# Shaping an antibody against the ATP synthase epsilon chain

A lysine on a loop of the target, the ATP synthase epsilon chain from Clostridia, forms the only salt bridge with the starting antibody Fv. All structures and binding changes here are computed, not measured.

Target: MTKVGVFVNSFNLKIVTLDGIEYEGDALSVVARTTSGDVCILKNHANYVAPIEVGKIKIKETDKEKVGACAGGFISVLNNNVRIVATTFEFSEDIDTDRANKAKIKAEKRLLEDKNSKMAEIKLKKALLRLEVSQKK

Starting Fv: VH: EVQLVESGGGLVQPGGSLRLSCAASGFTISDYFIHWVRQAPGKGLEWIGEIQSYDGKANVHEKFKDRFTISVDKAKNSAYLQMNSLRAEDTAVYYCTRFDTGPGGGYYFEVWGQGTLVTVSS VL: DIQLTQSPSSLSASVGDRVTITCRASESIKIFDLNLLQWYQQKPGKAPKLLIYAASSLQSGVPSRFSGSGSGTDFTLTISSLQPEDFATYYCQQQYIGYTFGQGTKLEIK

Predicted complex (target, then binder):
Amino acid sequence: MTKVGVFVNSFNLKIVTLDGIEYEGDALSVVARTTSGDVCILKNHANYVAPIEVGKIKIKETDKEKVGACAGGFISVLNNNVRIVATTFEFSEDIDTDRANKAKIKAEKRLLEDKNSKMAEIKLKKALLRLEVSQKK
Amino acid sequence: EVQLVESGGGLVQPGGSLRLSCAASGFTISDYFIHWVRQAPGKGLEWIGEIQSYDGKANVHEKFKDRFTISVDKAKNSAYLQMNSLRAEDTAVYYCTRFDTGPGGGYYFEVWGQGTLVTVSS
Amino acid sequence: DIQLTQSPSSLSASVGDRVTITCRASESIKIFDLNLLQWYQQKPGKAPKLLIYAASSLQSGVPSRFSGSGSGTDFTLTISSLQPEDFATYYCQQQYIGYTFGQGTKLEIK
Repeated sequence: MTKVGVFVNSFNLKIVTLDGIEYEGDALSVVARTTSGDVCILKNHANYVAPIEVGKIKIKETDKEKVGACAGGFISVLNNNVRIVATTFEFSEDIDTDRANKAKIKAEKRLLEDKNSKMAEIKLKKALLRLEVSQKK
Repeated sequence: EVQLVESGGGLVQPGGSLRLSCAASGFTISDYFIHWVRQAPGKGLEWIGEIQSYDGKANVHEKFKDRFTISVDKAKNSAYLQMNSLRAEDTAVYYCTRFDTGPGGGYYFEVWGQGTLVTVSS
Repeated sequence: DIQLTQSPSSLSASVGDRVTITCRASESIKIFDLNLLQWYQQKPGKAPKLLIYAASSLQSGVPSRFSGSGSGTDFTLTISSLQPEDFATYYCQQQYIGYTFGQGTKLEIK
């Protein structure tokens, strides 16, 4: 069977923020949201750089899947080394759900007062993302 | 214009050795993984292994790892398959192929050589 | 290794027929929403040619009569209206763990 694969198709993934390294390890895949939709990186992906929007980062490891909320940044693939530089990044288990819900309500109120507020729209998107990610296992 | 050309196949006796070459043109081999795949006469495709041409790290299937070695020479823009202790069941057409990515997250073998025949017979 | 079993091993069909070929993986070859399954066509004396990647995405330059479907462990290649040039052997291939090809399905036009 394939459980003890001699050829685990993995690559090194590092996620960094201004606070330092948020993740470093071997992954089978990472999914990030770009302006063109989700991109799925596997071993052997061509060299690539793209901005990442507010969205989920999904990581598949040999034994488990991990999900985090990313508030924007960049993803790069260089010679089979994958790095994400994120403005902020939180794994699902680290998200304060009450705080995210309060941020959602606040952003919704601002949008009712000014439907063209770009800042409120961005904050709502971030809050909705954090709520969604916090509910994932 | 993008091409892979295998060479070095031929007739070899059981227990012998043979080195296959995979010459790349139209692209720089160090930007890609090169894989080896074989096909015995009238049979299906069998993956042998891969090499990351940039750093020379190779992974060879467990079935072959004690007899087959994959290497790359960036200066010659070529990859190689060294086969030792050959057996009759190693008789096959040997292909090299470039692993490619495409738009929308495609991962596949796009560029193949024409193959080189290895015959292992007394 | 992940085993890929194709059905049927061979079949004969007439020009214009709808043809289906199945590929079953011994375990799921899906990561998130991505099925790591390709289909290749191989004609005698030639190298394989990519038809479908990611189970259902048609490669550039491949006729639209070819389509792929399925998810997880069960996959299907369909040719909606068989043409004489579709006489070939078809292989599925996975890359979830290692690289494995199915045993092939020989399609004869008749």

H: and L: mark the antibody's heavy and light chains, each numbered sequentially. Unprefixed residues belong to the target.

## Variant 1

H:Tyr54 rests on Asn79, H:Tyr107 hydrogen-bonds to the Cys40 and Leu42 backbone, and L:Gly98 makes backbone bonds to Phe7 and Asn9. Do H:Y54S, H:Y107P and L:G98V disrupt association?

Result: Yes, predicted association is severely disrupted. No reliable pose emerges, and no single swap can be blamed.

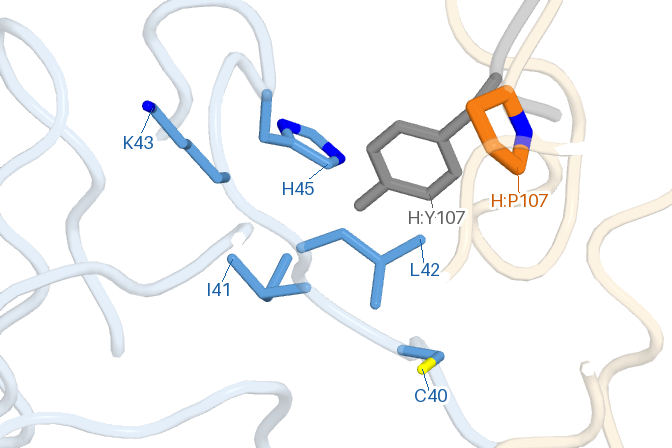
H:Y107P near Cys40, Leu42 and His45, with the old side chain gray, the new orange and the target blue. Only one of the repeated predictions is pictured each time, with dashes for its possible hydrogen bonds; the discussion ignores those that don't recur across predictions.

## Variant 2

H:Asn59 lies against Phe7, while L:Ile97 grazes Thr2, Phe7 and Asn9. Compared with the running best, do H:N59Q and L:I97Q improve binding?

Result: Yes, predicted binding improves, and both swaps are kept. H:Gln59 stays on Phe7 and L:Gln97 meets Val6. Longer polar side chains may suit this edge, though their contributions are not separated.

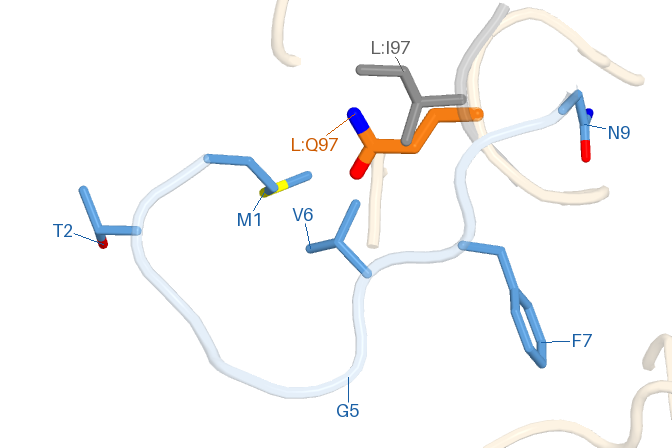
L:I97Q near Val6, Phe7 and Asn9.

## Variant 3

Besides its backbone bonds, H:Tyr107 touches Leu42 and His45; L:Glu27 has no steady partner. What is the verdict on H:Y107W with L:E27A: tighter, looser or the same?

Result: Looser, as modelled. The tryptophan contacts Cys40 and Leu42 but makes neither bond, suggesting that extra bulk cannot replace the hydroxyl. L:Ala27 stays out of contact.

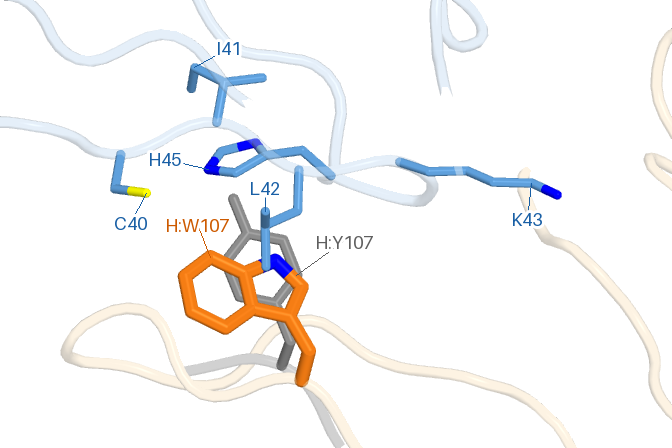
H:Y107W near Cys40, Leu42 and His45.

## Variant 4

H:Ser30 brushes Asn79, L:Phe32 covers Val31, Lys58, Ile59, Lys60 and Glu65, and L:Gly98 bonds to Asn9. Is the H:S30E, L:F32L, L:G98H variant an improvement?

Result: No, it is a large predicted step backward, with no dependable pose. Shrinking the ring or crowding the glycine's position could be responsible.

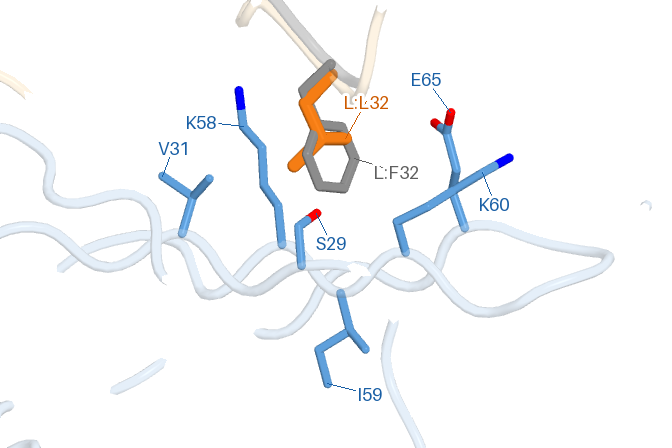
L:F32L near Val31, Lys58, Ile59 and Lys60.

## Variant 5

H:Gly105, in CDR-H3, makes no lasting target contact. Does H:G105H raise, lower or preserve binding?

Result: It raises predicted binding and joins the running best. The histidine reaches Val39 and Tyr48 and hydrogen-bonds to His45, probably filling unused space with a ring that can both pack and bond.

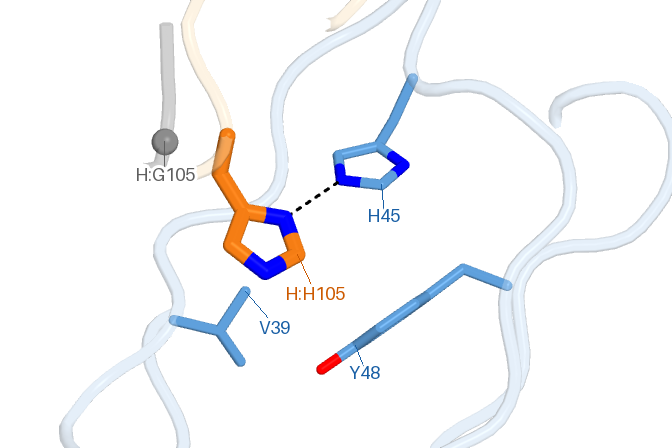
H:G105H near Val39, His45 and Tyr48.

## Variant 6

H:Phe99 sits against Asn44. Does the H:F99L variant bind more tightly than the running best?

Result: No, far less tightly in the prediction. Leucine still touches Asn44, but H:His105 loses its bond to His45. The phenyl ring may help position CDR-H3.

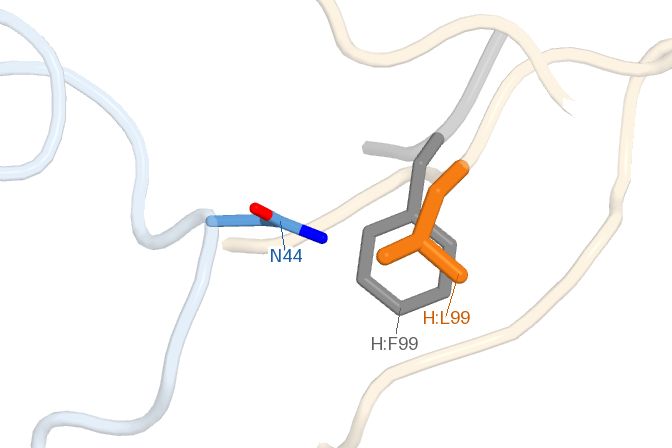
H:F99L beside Asn44.

## Variant 7

H:Tyr54 contacts Asn79, H:Phe99 contacts Asn44, and H:Thr101 touches His45 while bonding to the Ala46 backbone. Do H:Y54R, H:F99I and H:T101D disrupt association?

Result: Yes, modelled association suffers greatly. H:Arg54 and H:Ile99 keep their partners, but H:Asp101 only skims Ala46, and H:Tyr107 loses both backbone bonds. The disturbance seems to spread along CDR-H3.

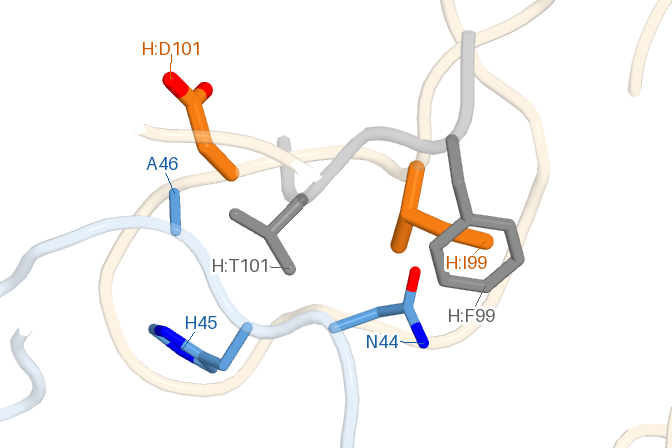
H:T101D and H:F99I near Asn44, His45 and Ala46.

## Variant 8

H:Tyr107 holds the Cys40 and Leu42 backbone. Compared with the running best, does H:Y107R improve binding?

Result: No, predicted binding declines. Arginine touches Leu42 and bonds to the Lys43 backbone instead, while H:His105 loses Val39, His45 and Tyr48. The flexible side chain may support the loop less well.

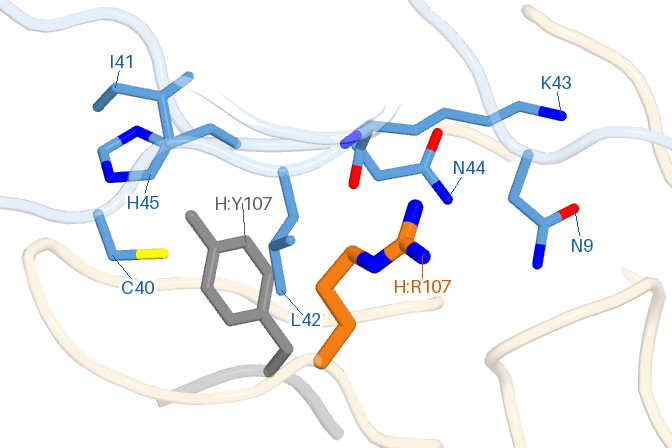
H:Y107R near Cys40, Leu42 and Lys43.

## Variant 9

L:Leu34 lies against Cys40 and Leu42, which H:Tyr107 also engages. Is binding tighter, looser or the same with H:Y107R plus L:L34M?

Result: Looser, by computation. Arginine touches Leu42 and this time bonds to the Cys40 backbone, while methionine contacts only Cys40. The second swap does not make up for the first.

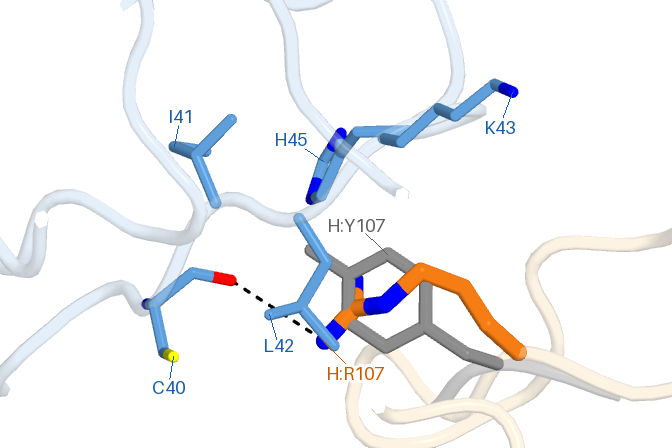
H:Y107R near Cys40, Leu42 and His45.

## Variant 10

H:Tyr107 grips the backbone around Leu42, L:Tyr96 grazes Asn9 and Lys60, and L:Gly98 bonds to Phe7 and Asn9. Is the H:Y107S, L:Y96Q, L:G98M variant an improvement?

Result: No, it is a predicted step backward. Serine appears too short to reach the target, and L:Gln96 merely brushes Asn9. L:Met98 keeps the Asn9 bond but trades the Phe7 bond for packing.

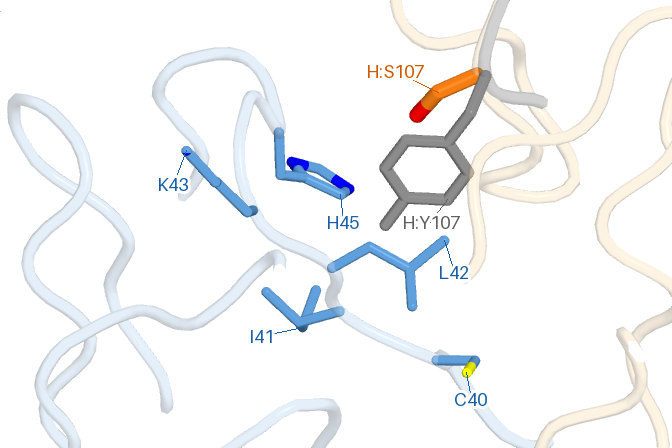
H:Y107S near Cys40, Leu42 and His45.

## Variant 11

H:Tyr54 leans on Asn79, and H:Tyr107 engages Cys40, Leu42 and His45. Do H:Y54F and H:Y107E raise, lower or preserve binding?

Result: They roughly preserve predicted binding, so the running best stands. Phenylalanine retains Asn79. Glutamate lies along Leu42, Asn44 and His45 and bonds to the His45 backbone, perhaps offsetting the lost tyrosine bonds.

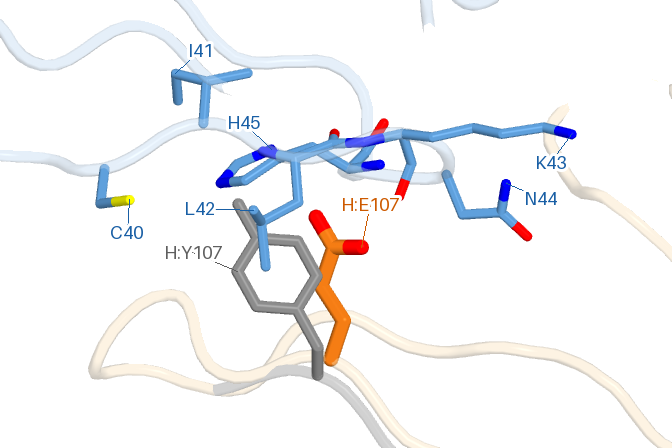
H:Y107E near Leu42, Asn44 and His45.

## Variant 12

The ring of H:Phe99 meets Asn44. Does the H:F99S variant bind more tightly?

Result: No, it is expected to bind less tightly. Serine hydrogen-bonds to Asn44, but H:His105 loses His45 and Tyr48, and H:Tyr107 loses its Cys40 bond. Again the ring seems to support its neighbours; the new bond may explain why serine costs less than leucine.

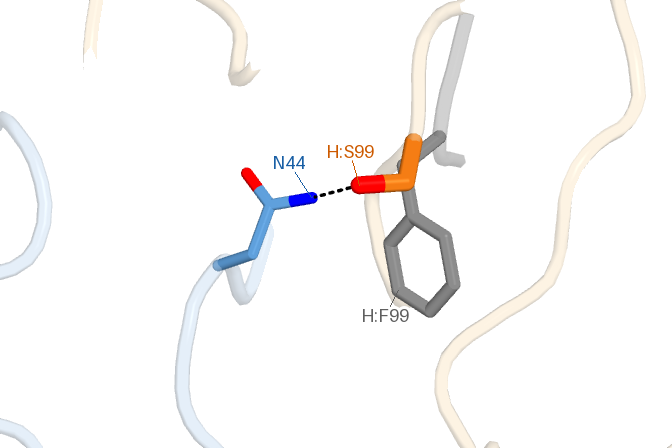
H:F99S beside Asn44.

## Variant 13

H:Thr101 engages His45 and Ala46, H:His105 meets Val39, His45 and Tyr48, and L:Gly98 bonds to Phe7 and Asn9. Do H:T101Q, H:H105G and L:G98P disrupt association?

Result: Yes, predicted association drops sharply. H:Gln101 bonds to His45 rather than Ala46, and H:Gly105 only grazes Cys40. L:Pro98, lacking an amide hydrogen, touches Phe7 but makes neither backbone bond. Several losses probably add up.

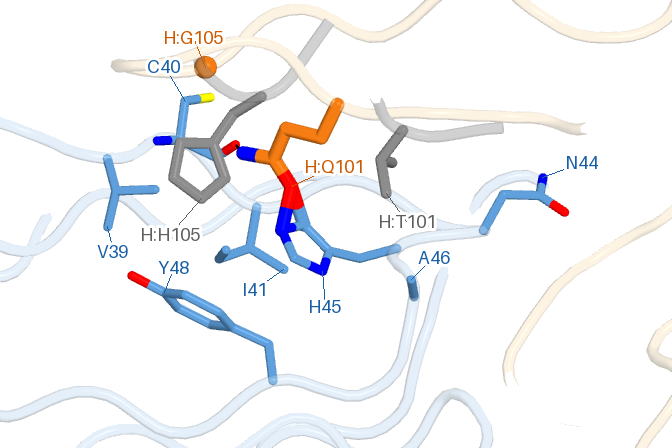
H:T101Q and H:H105G near Val39, His45, Ala46 and Tyr48.

## Variant 14

H:Tyr107 bonds to Cys40 and Leu42 and touches His45. Compared with the running best, does H:Y107P alone improve binding?

Result: No, computed binding declines. Proline keeps only a Leu42 contact, and H:His105 loses its partners, possibly because the rigid residue reshapes the loop.

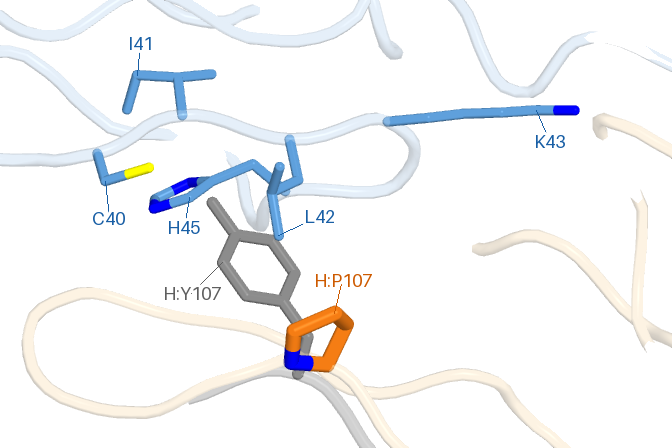
H:Y107P near Cys40, Leu42 and His45.

## Variant 15

H:Glu50, in CDR-H2, forms the salt bridge with Lys43. What is the verdict on H:E50Q: tighter, looser or the same?

Result: Much looser, as predicted. Glutamine bonds to Asn44 instead, the pose shifts, and H:Phe33, H:Thr101 and H:His105 lose contacts. Since the side chains are similar in size, the charge probably anchors the Fv.

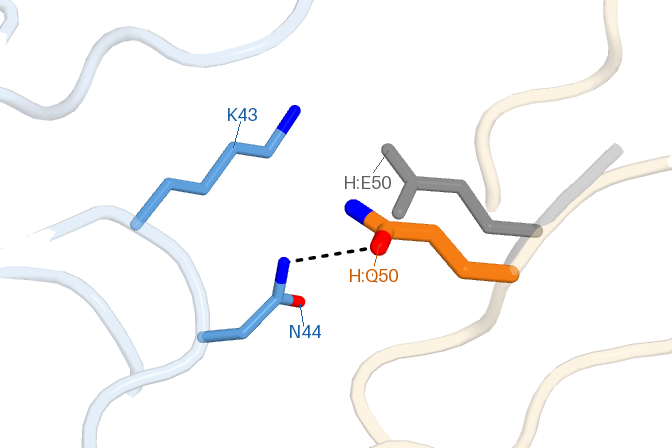
H:E50Q near Lys43 and Asn44.

## Variant 16

H:His35 grazes Asn44, H:Gln52 bonds to the Asn79 backbone, and L:Leu34 touches Cys40 and Leu42. Is the H:H35Y, H:Q52S, L:L34M variant an improvement?

Result: Yes, a predicted improvement, and all three are kept. H:Tyr35 and H:Glu50 now bond to Asn44, H:Ser52 bonds to Asn79, H:Tyr54 gains Leu78, and L:Met34 retains Cys40. These gains may outweigh the lost bonds from H:Thr101 to Ala46 and H:His105 to His45, though no swap can be credited alone.

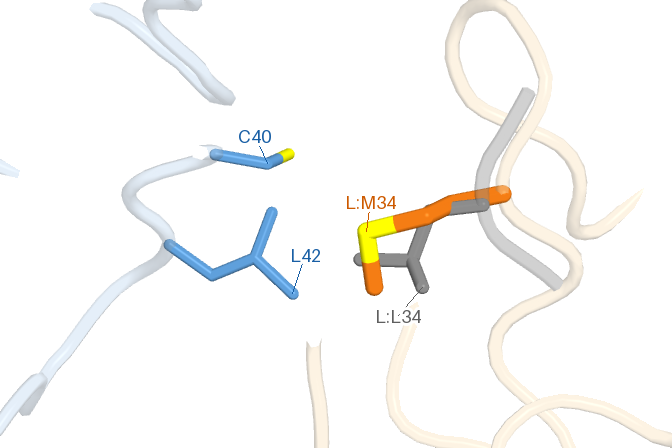
L:L34M near Cys40 and Leu42.

## What does this target want from a binder?

Variant 16 is the overall best, with far better predicted binding than the start. It carries H:H35Y, H:Q52S, H:N59Q, H:G105H, L:L34M and L:I97Q.

Final Fv: VH: EVQLVESGGGLVQPGGSLRLSCAASGFTISDYFIYWVRQAPGKGLEWIGEISSYDGKAQVHEKFKDRFTISVDKAKNSAYLQMNSLRAEDTAVYYCTRFDTGPGHGYYFEVWGQGTLVTVSS VL: DIQLTQSPSSLSASVGDRVTITCRASESIKIFDMNLLQWYQQKPGKAPKLLIYAASSLQSGVPSRFSGSGSGTDFTLTISSLQPEDFATYYCQQQYQGYTFGQGTKLEIK

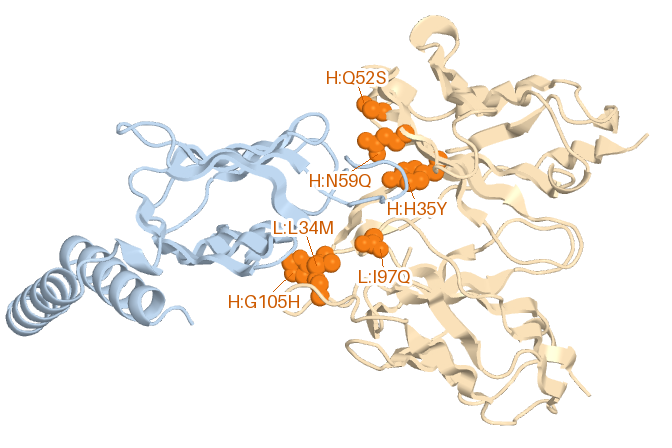
The final complex, with the target pale blue, the binder pale orange and changed side chains as orange spheres.

The predictions favor a negative charge at H:50 facing Lys43, phenylalanine at H:99 against Asn44, and histidine at H:105 near Val39. At H:107 they favor tyrosine bonding to the Cys40 and Leu42 backbone; only glutamate, paired with H:Y54F, keeps pace.

With less certainty, because these positions change only in groups, they favor hydrogen-bonding side chains at H:35 and H:52 for Asn44 and Asn79, and glutamines at H:59 and L:97. The same caution applies to keeping L:Phe32 over Val31 and Lys58 to Lys60, and L:Gly98 beside Phe7 and Asn9.

They disfavor neutralizing H:Glu50, shrinking H:Phe99, and placing arginine or proline at H:107. Such swaps can keep a local contact while costing others across the interface.